A binder for this site on FlgA, the flagellar P-ring formation chaperone of Methylovirgula, has a mixed surface to satisfy. An exposed strand edge offers backbone hydrogen bonds, hydrophobic side chains lie beside it, and loops carrying aspartates flank both.

The target sequence is: MSFESQRASARRKNRRRLAAPVLFMALVAAPAYAGNVLPVPSVTIYPGDVIKPNWIVEHDFGSGGPMRGAAIDTPTALIGKVARHTLLPGLPISANAVGEPRLIVDGQKVRVIFEQDGLIIETYAAALQAGGAGDVISIRNLDSGVTISGTVQSDGTVRVGG

The starting binder is: ERRRLFFEIREFLRELQSKDGFVLASRVAEASDDDDDTVVIRLRSPSGQLFTLTVSNDPDDIEEALELFRLFIAFLRQ

A model of the two together, with the target as the first chain:
């Protein structure tokens, strides 16, 4: 009998003084907000700046932070990236606010590595696009005129294949 | 498996030299370091561009290596 009454009136408990509602409210609030720590700029970061480690600090937003996934939550995902627009101190940084630094300019002669287990081929080609690490760009063999795609590596080479 | 990769590479290298004017810049024996059957081949195109091919002994999946090699061949020729 008492369990039914208590269960049914929990939502509208304000008419009745069973102490359980207050305890129930406190439990719900506590676990949902733990660990909302996000990296934010400690200084203003301007478009084109390469983000340095000492420009990033962690800030605990508690329950008031951005929705999960709306902002970058890992400092290593920011450090070494290039700001696409001004990043203000204390504000979370979205994934679209940063990009890869440029390693290759359009027209540059680049080293191309065709690489698979069992076979490595090194040659040179002209880049047809600018790009940074992880970017897929077009490259052209100046002798044959053939164009293929390759992925810019952090060392400034272009990788083709797996 | 590796015999197919070496065979196709050798046949193509002969063709490059006889038909496309490539010049062998260094031979197989010169390339062996500490790896048992790793072969390093250097070729020069008619324009003077240097290509370096390294073929190792034991690929996990030779078909992926052959597919990559055919892509490279297509990149060399129009």
């Amino acid at each position: 009998m008492s369990f039914e009454s208590q269960r049914a009136s929990a939502r509208r408990k304000n008419r009745r003084r069973l102490a359980a509602p207050v305890l129930f409210m406190a439990l719900v609030a506590a676990p949902a907000y733990a660990g909302n720590v996000l990296p934010v700029p400690s200084v203003t970061i301007y478009p084109g700046d390469v983000i340095k480690p000492n420009w990033i600090v962690e800030h605990d937003f508690g329950s008031g932070g951005p929705m999960r996934g709306a902002a970058i939550d890992t400092p290593t995902a920011l450090i070494g990236k290039v700001a696409r627009h001004t990043l203000l101190p204390g504000l979370p940084i979205s994934a679209n606010a940063v990009g890869e630094p440029r390693l290759i300019v359009d027209g540059q002669k680049v080293r191309v590595i065709f690489e698979q287990d069992g076979l490595i081929i090194e040659t040179y080609a002209a880049a047809l696009q600018a790009g940074g690490a992880g970017d897929v760009i077009s490259i052209r063999n100046l002798d044959s005129g053939v164009t293929i795609s390759g992925t810019v590596q952090s060392d400034g080479t272009v990788r083709v294949g797996g | 498996e590796r015999r197919r990769l070496f065979f196709e590479i050798r046949e193509f290298l002969r063709e490059l030299q006889s038909k496309d004017g490539f010049v062998l810049a260094s031979r197989v024996a010169e390339a062996s370091d500490d790896d048992d059957d790793t072969v390093v081949i250097r070729l020069r195109s008619p324009s003077g561009q240097l290509f370096t091919l390294t073929v190792s002994n034991d690929p996990d999946d030779i078909e992926e290596a052959l597919e990559l090699f055919r892509l490279f061949i297509a990149f060399l020729r129009q």

All structures and binding effects described here come from prediction, and none has been measured.

The 78-residue binder pairs its third strand with the target's Ile120 and Glu122 and lays its second helix over Phe114 and its neighbors. Every residue cited with a number above 100 belongs to the target, and the rest belong to the binder. Each candidate is built from and compared with the reference, the best design so far, which is initially the starting binder.

What happens with Phe75Glu and Gln78Arg? Phe75, on the helix, lies against Phe114, Ala125, Arg140, Asn141, Val146 and Ile148, and its backbone hydrogen-bonds to Asn141 and Ser144. The terminal Gln78 only grazes Ser144 and Val146. The candidate ranks lower. Arg78 rests on Val146, but Glu75 keeps just a faint contact with that residue. A carboxylate is probably a poor substitute for a ring on this largely nonpolar patch.

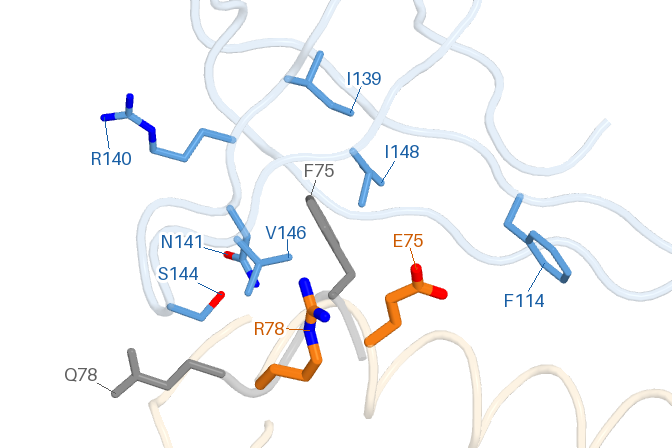
Phe75Glu and Gln78Arg near the target's Phe114, Asn141, Val146 and Ile148, with old side chains gray, new ones orange and target residues blue. In every panel, a dashed line is a polar contact in that particular model; a bond that most other predictions lack is treated as absent in the text.

How do Glu64Asn and Phe72Ile fare? Both sit on the helix, Glu64 against Gln116 and Phe72 against Phe114 and Ile121. Predicted affinity falls. The new residues keep the same partners, while Gln49 loses its hydrogen bonds to Thr123 and the Tyr124 backbone. Isoleucine may fill the space less well than a ring, though either edit could be responsible.

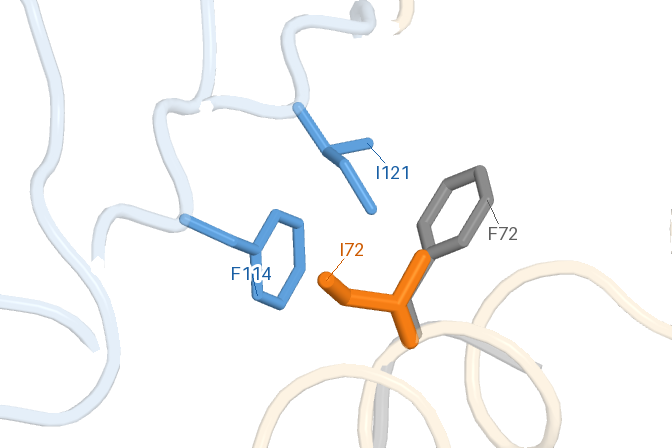
Phe72Ile beside the target's Phe114 and Ile121.

What follows from Phe69Ile with Phe75Asp? Phe69 touches Leu119, and Phe75 covers the patch from Phe114 to Ile148. This pair ranks far lower. Ile69 still reaches Leu119, but Asp75 merely brushes Val146. As with glutamate, exchanging the ring for a charge is the likely cost.

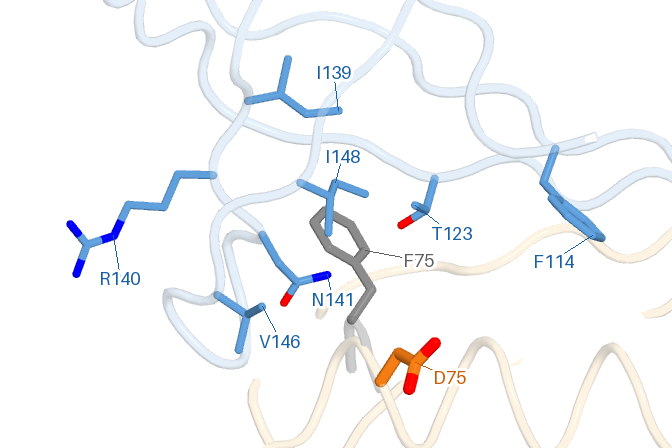
Phe75Asp with the target's Phe114, Asn141, Val146 and Ile148.

Where do Leu68Ile and Arg77Met leave the design? Leu68 spans Phe114, Glu115 and Gln116, while Arg77 hardly meets Ser144 and Val146. The result ranks below the reference. Ile68 retains only Phe114, Met77 stays peripheral, and elsewhere Phe75 leaves Phe114 and Leu53 leaves Ile121. Looser packing may explain the drop, but it cannot be assigned to one edit.

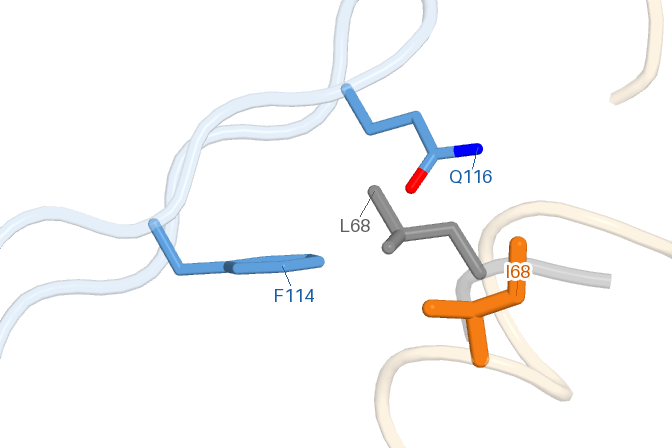
Leu68Ile near the target's Phe114 and Gln116, with the old binder overlaid on the new pose.

What about Glu64Phe with Gln78Asn? Glu64 leans on Gln116, and Gln78 skims Ser144 and Val146. Predicted affinity falls sharply. Phe64 and Asn78 have the same partners as their predecessors, so the contacts do not explain the loss.

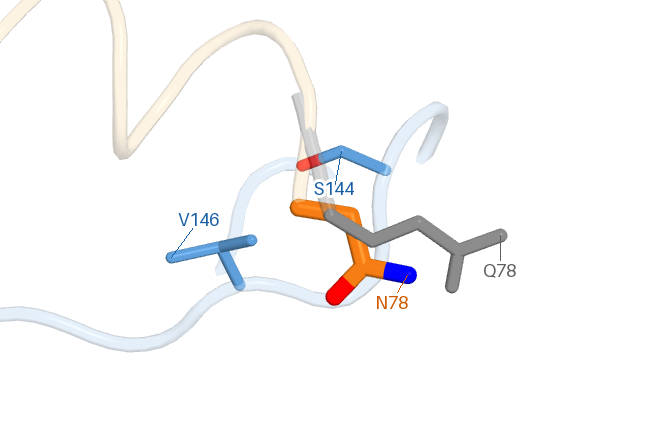
Gln78Asn near the target's Ser144 and Val146.

How does the paired strand respond to Thr52Val and Thr54Ile? These threonines make backbone hydrogen bonds with Glu122 and Ile120, respectively. The ranking is about unchanged, so the reference stays. Both pairings persist, and Leu68 picks up Val160. Valine and isoleucine share threonine's strand-friendly branching at the beta carbon, which plausibly matters more here than its hydroxyl.

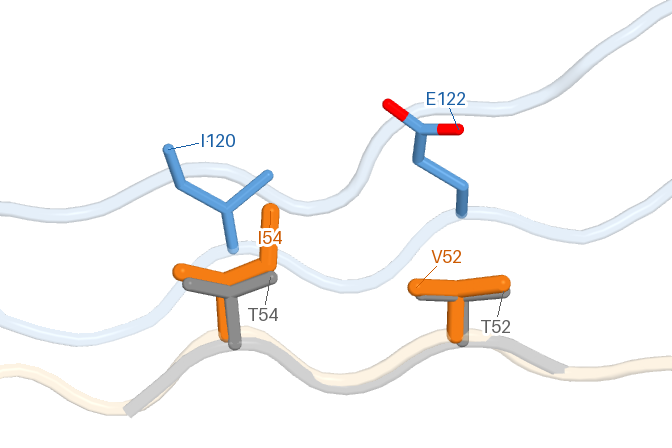
Thr52Val and Thr54Ile opposite the target's Glu122 and Ile120.

What do Asp60Tyr and Leu68Phe bring? Asp60 makes a backbone hydrogen bond to Asp117 and sits against it despite their like charges, while Leu68 contacts Phe114 through Gln116. The candidate ranks much lower. Tyr60 keeps the hydrogen bond without the repulsion, and Phe68 reaches further, to Val160 and Gly161, although Glu64 loses Gln116. These contacts offer no clear cause, and they show that touching more of the target need not improve a prediction.

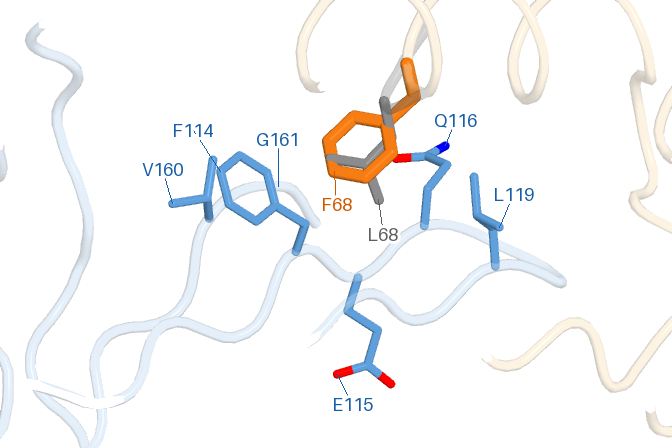
Leu68Phe among the target's Phe114, Glu115, Gln116, Val160 and Gly161.

What comes of Ser56Pro with Gln78Asn? Ser56, in the loop after the paired strand, shares a backbone hydrogen bond with Gly118, and Gln78 lightly touches Ser144 and Val146. Predicted affinity rises, and this candidate becomes the reference, carrying both edits forward. Pro56 rests against Gly118 without the hydrogen bond, Asn78 grazes Val146, and the binder shifts on the target. Gln49 gains a hydrogen bond to Asn141, Leu50 gains a backbone bond to Thr123, and Asp60 no longer crowds Asp117. Proline may stiffen the loop in a useful shape. It is the likelier contributor, since Asn78 also appeared in a much poorer candidate, but neither edit is tested alone.

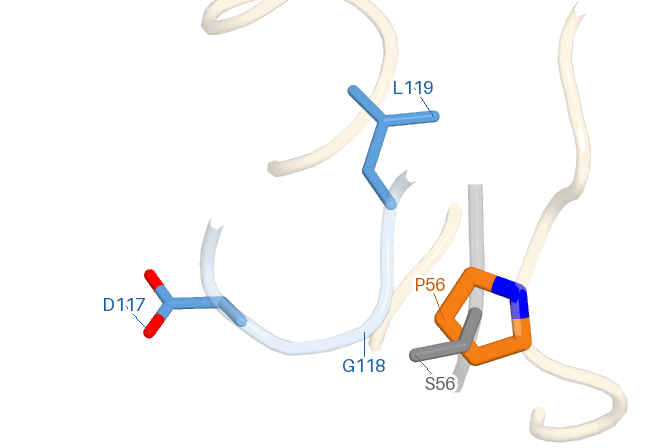
Ser56Pro beside the target's Asp117, Gly118 and Leu119.

How do Leu50Glu and Thr52Val compare with this new reference? Both positions bind through their backbones, Leu50 to Thr123 and Thr52 to Glu122. The pair ranks lower, although both bonds survive. Val52 was tolerated earlier, which casts suspicion on Glu50. An added negative charge near Glu122 might be unwelcome, but no changed contact confirms this.

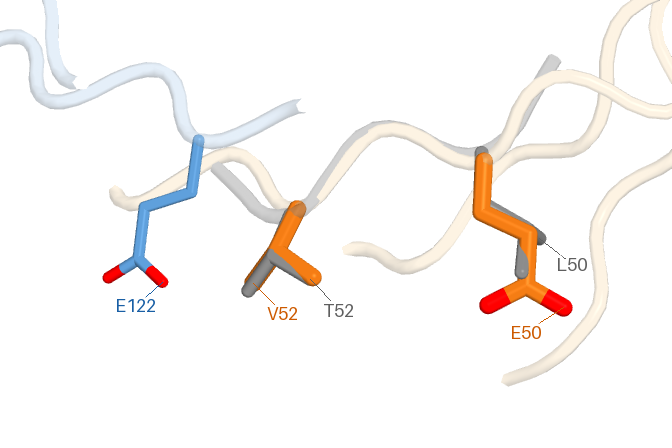
Leu50Glu and Thr52Val near the target's Glu122.

What is the effect of Phe75Tyr and Leu76Ile? In the shifted pose, Phe75 lies on Ile148, while Leu76 touches Asn141 and hydrogen-bonds through its backbone to Asn141 and Ser144. The candidate ranks higher and takes over as the reference with both edits. Tyr75 stays on Ile148, and Ile76 keeps the backbone bonds. The aromatic ring and hydrophobic bulk are preserved, perhaps with a better fit, but no new contact accounts for the gain.

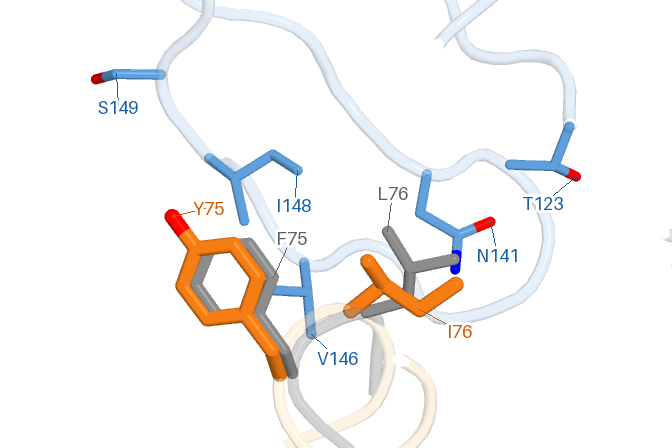
Phe75Tyr and Leu76Ile near the target's Asn141, Val146 and Ile148.

What results from Phe51His and Phe72Tyr? Phe51, on the strand, touches Thr123, and Phe72 now nestles among Phe114, Ile121, Thr123 and Val160. Predicted affinity drops steeply. His51 adds hydrogen bonds to Thr123 and Asp143, but Tyr72 holds only Ile121, and Pro56 and Ala65 come off Leu119. A hydroxyl may be hard to accommodate in this enclosed, nonpolar spot, and the new polar bonds apparently do not compensate.

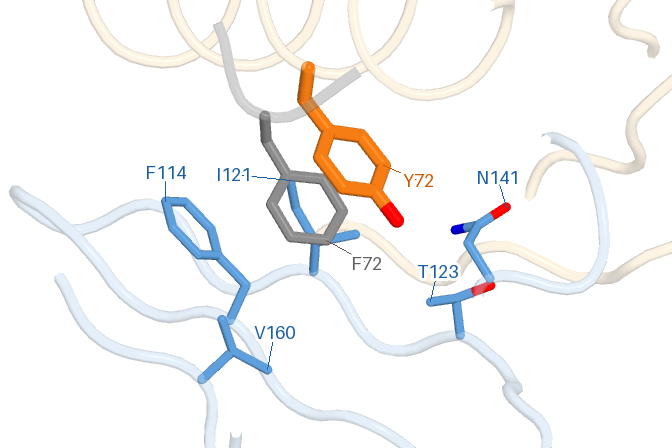
Phe72Tyr with the target's Phe114, Ile121, Thr123 and Val160.

How does Thr54Ile do alongside Leu68Ile? Thr54 pairs with the Ile120 backbone and also lies against that residue, while Leu68 now touches Gln116. Predicted affinity holds roughly steady, and neither edit is kept. Ile54 preserves both interactions, and Ile68 contacts Phe114, Gln116, Asp117 and Leu119. Its earlier, poorer showing may therefore reflect the old pose or the accompanying Arg77Met.

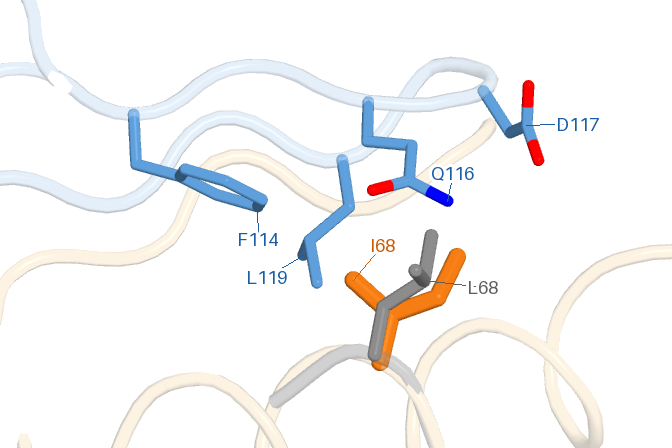
Leu68Ile among the target's Phe114, Gln116, Asp117 and Leu119.

And if Thr54Ile comes with Arg77Gln? Thr54 faces Ile120 as before, and Arg77 rests on Ser144. The candidate ranks about level with the reference, which remains in place. Both new residues keep those contacts, and Leu68 gains Phe114 and Leu119. The positive charge at position 77 seems dispensable.

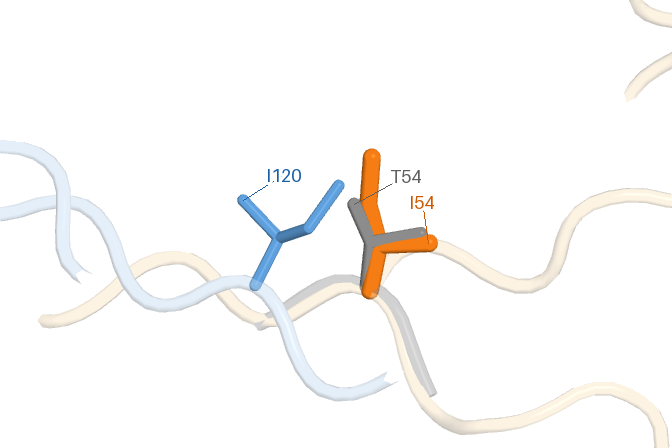
Thr54Ile beside the target's Ile120, with the old binder overlaid on the new pose.

What do Gln49Glu and Phe51Met do to the strand? Gln49 hydrogen-bonds to Thr123 and Asn141 and lies against Asp143, while Phe51 touches Thr123. Predicted affinity declines. Glu49 trades its partners for Leu142 and a salt bridge with Lys109, Met51 touches Ile121 and Thr123, and Leu50 loses its backbone bond. Unlike an amide, a carboxylate cannot donate hydrogen bonds and would be repelled by Asp143, which may explain the switch.

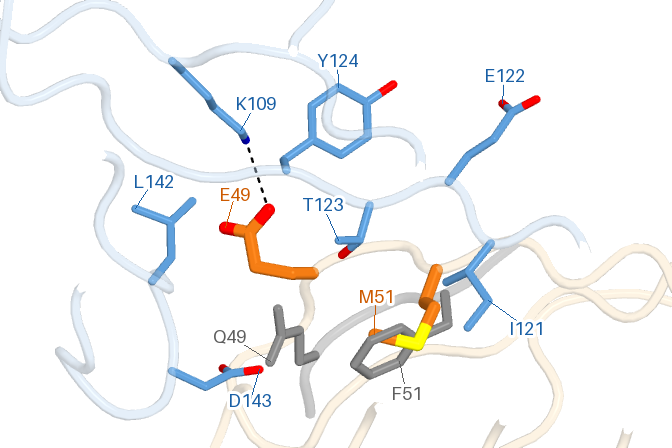
Gln49Glu and Phe51Met near the target's Lys109, Ile121, Thr123, Leu142 and Asp143.

How do Gln49His and Tyr75Ile turn out? Gln49 links Thr123 and Asn141, and Tyr75 lies on Ile148. Together they rank far below the reference. His49 contacts Leu142 and hydrogen-bonds to Asp143, giving up glutamine's bonds, while Ile75 scarcely reaches Val146. Either loss could matter, but the latter suggests that position 75 needs a ring's reach as well as hydrophobicity.

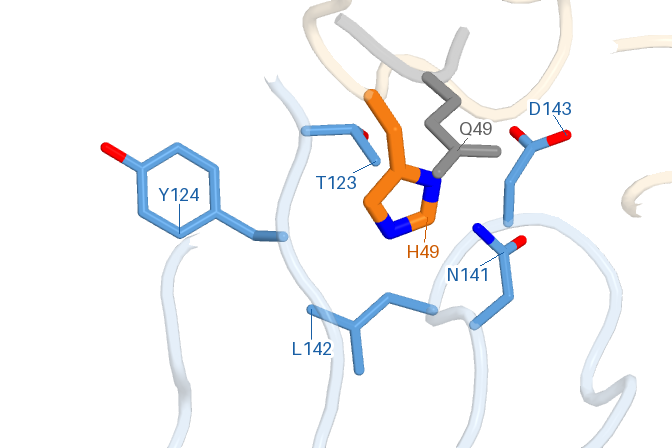
Gln49His near the target's Thr123, Asn141, Leu142 and Asp143.

What happens with Thr52Asn and Ile76Gly? Thr52 pairs with Glu122, and the Ile76 backbone bonds to Asn141 and Ser144. The fall in predicted affinity is large. Asn52 stays paired, but Gly76 loses both bonds and Arg77 leaves Ser144. Glycine probably loosens the end of the helix, so even backbone contacts can depend on the side chain. Asparagine's weaker preference for strands may add to the cost.

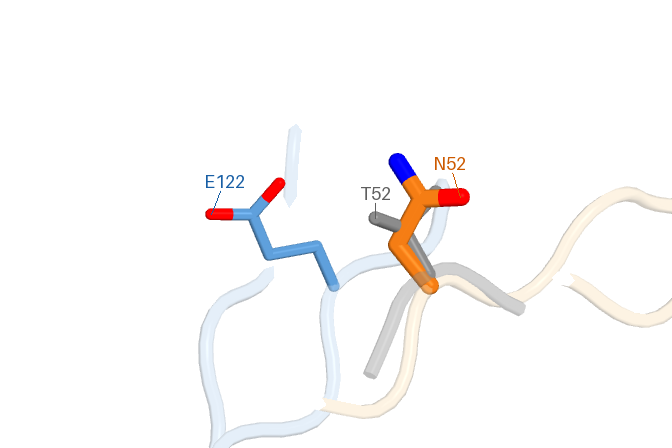
Thr52Asn opposite the target's Glu122.

Where do Pro56Thr and Tyr75Gln lead? Pro56 sits against Gly118 and Leu119, and Tyr75 against Ile148. This candidate ranks much lower. Thr56 hydrogen-bonds to the Gly118 backbone but loses Leu119, and Gln75 makes only glancing contact with Val146, Ile148 and Val160. Losing the ring again is a plausible cause, though a more flexible loop may share the blame.

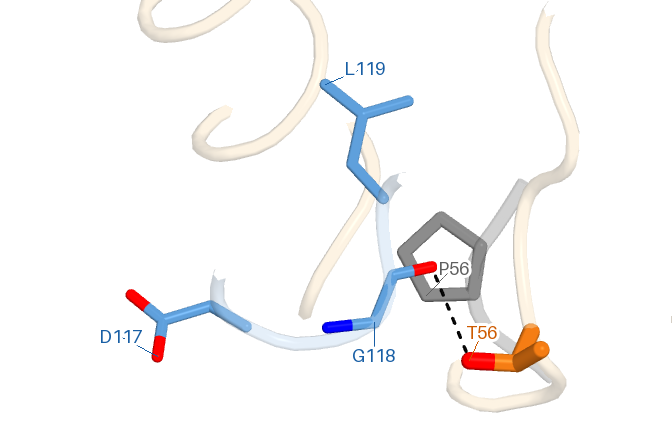
Pro56Thr beside the target's Asp117, Gly118 and Leu119.

The best design overall carries Ser56Pro, Phe75Tyr, Leu76Ile and Gln78Asn. It ranks higher than the starting binder, and its interface is predicted with confidence.

Its sequence is: ERRRLFFEIREFLRELQSKDGFVLASRVAEASDDDDDTVVIRLRSPSGQLFTLTVPNDPDDIEEALELFRLFIAYIRN

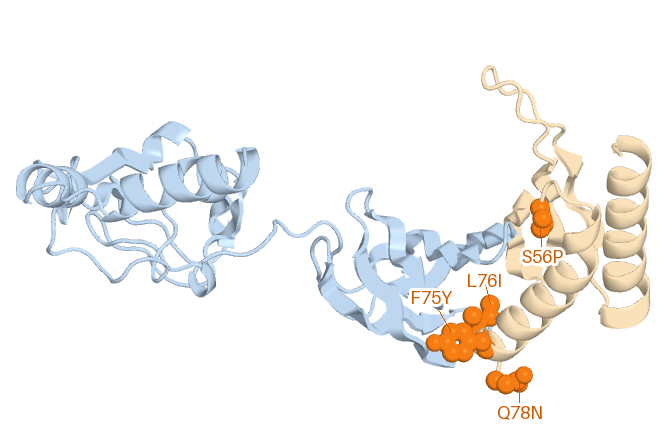
The final complex, with the target pale blue, the binder pale orange and side chains that differ from the start as orange spheres.

What, then, does this target want from a binder? The predictions favor a strand whose backbone at positions 50, 52 and 54 bonds to Thr123, Glu122 and Ile120, with beta-branched side chains at 52 and 54. At one end, they favor Gln49 bridging Thr123 and Asn141, with Phe51 against Thr123. At the other, they favor Pro56 against Gly118 and Leu119.

On the helix, the preference is for Phe72 among Phe114, Ile121, Thr123 and Val160, with Phe69 on Ile121, and for an aromatic ring at 75 over Ile148. Leucine or isoleucine at 76 supports the backbone bonds to Asn141 and Ser144. Position 68 accepts either of those in the final pose, and 77 accepts glutamine.

Because edits come in pairs, the warnings are inferences. The predictions disfavor nonaromatic residues at 75, isoleucine or tyrosine at 72, glycine at 76, glutamate at 49 or 50, histidine at 49, and added rings at 60, 64 or 68. New hydrogen bonds or a salt bridge do not rescue candidates that give up these existing contacts.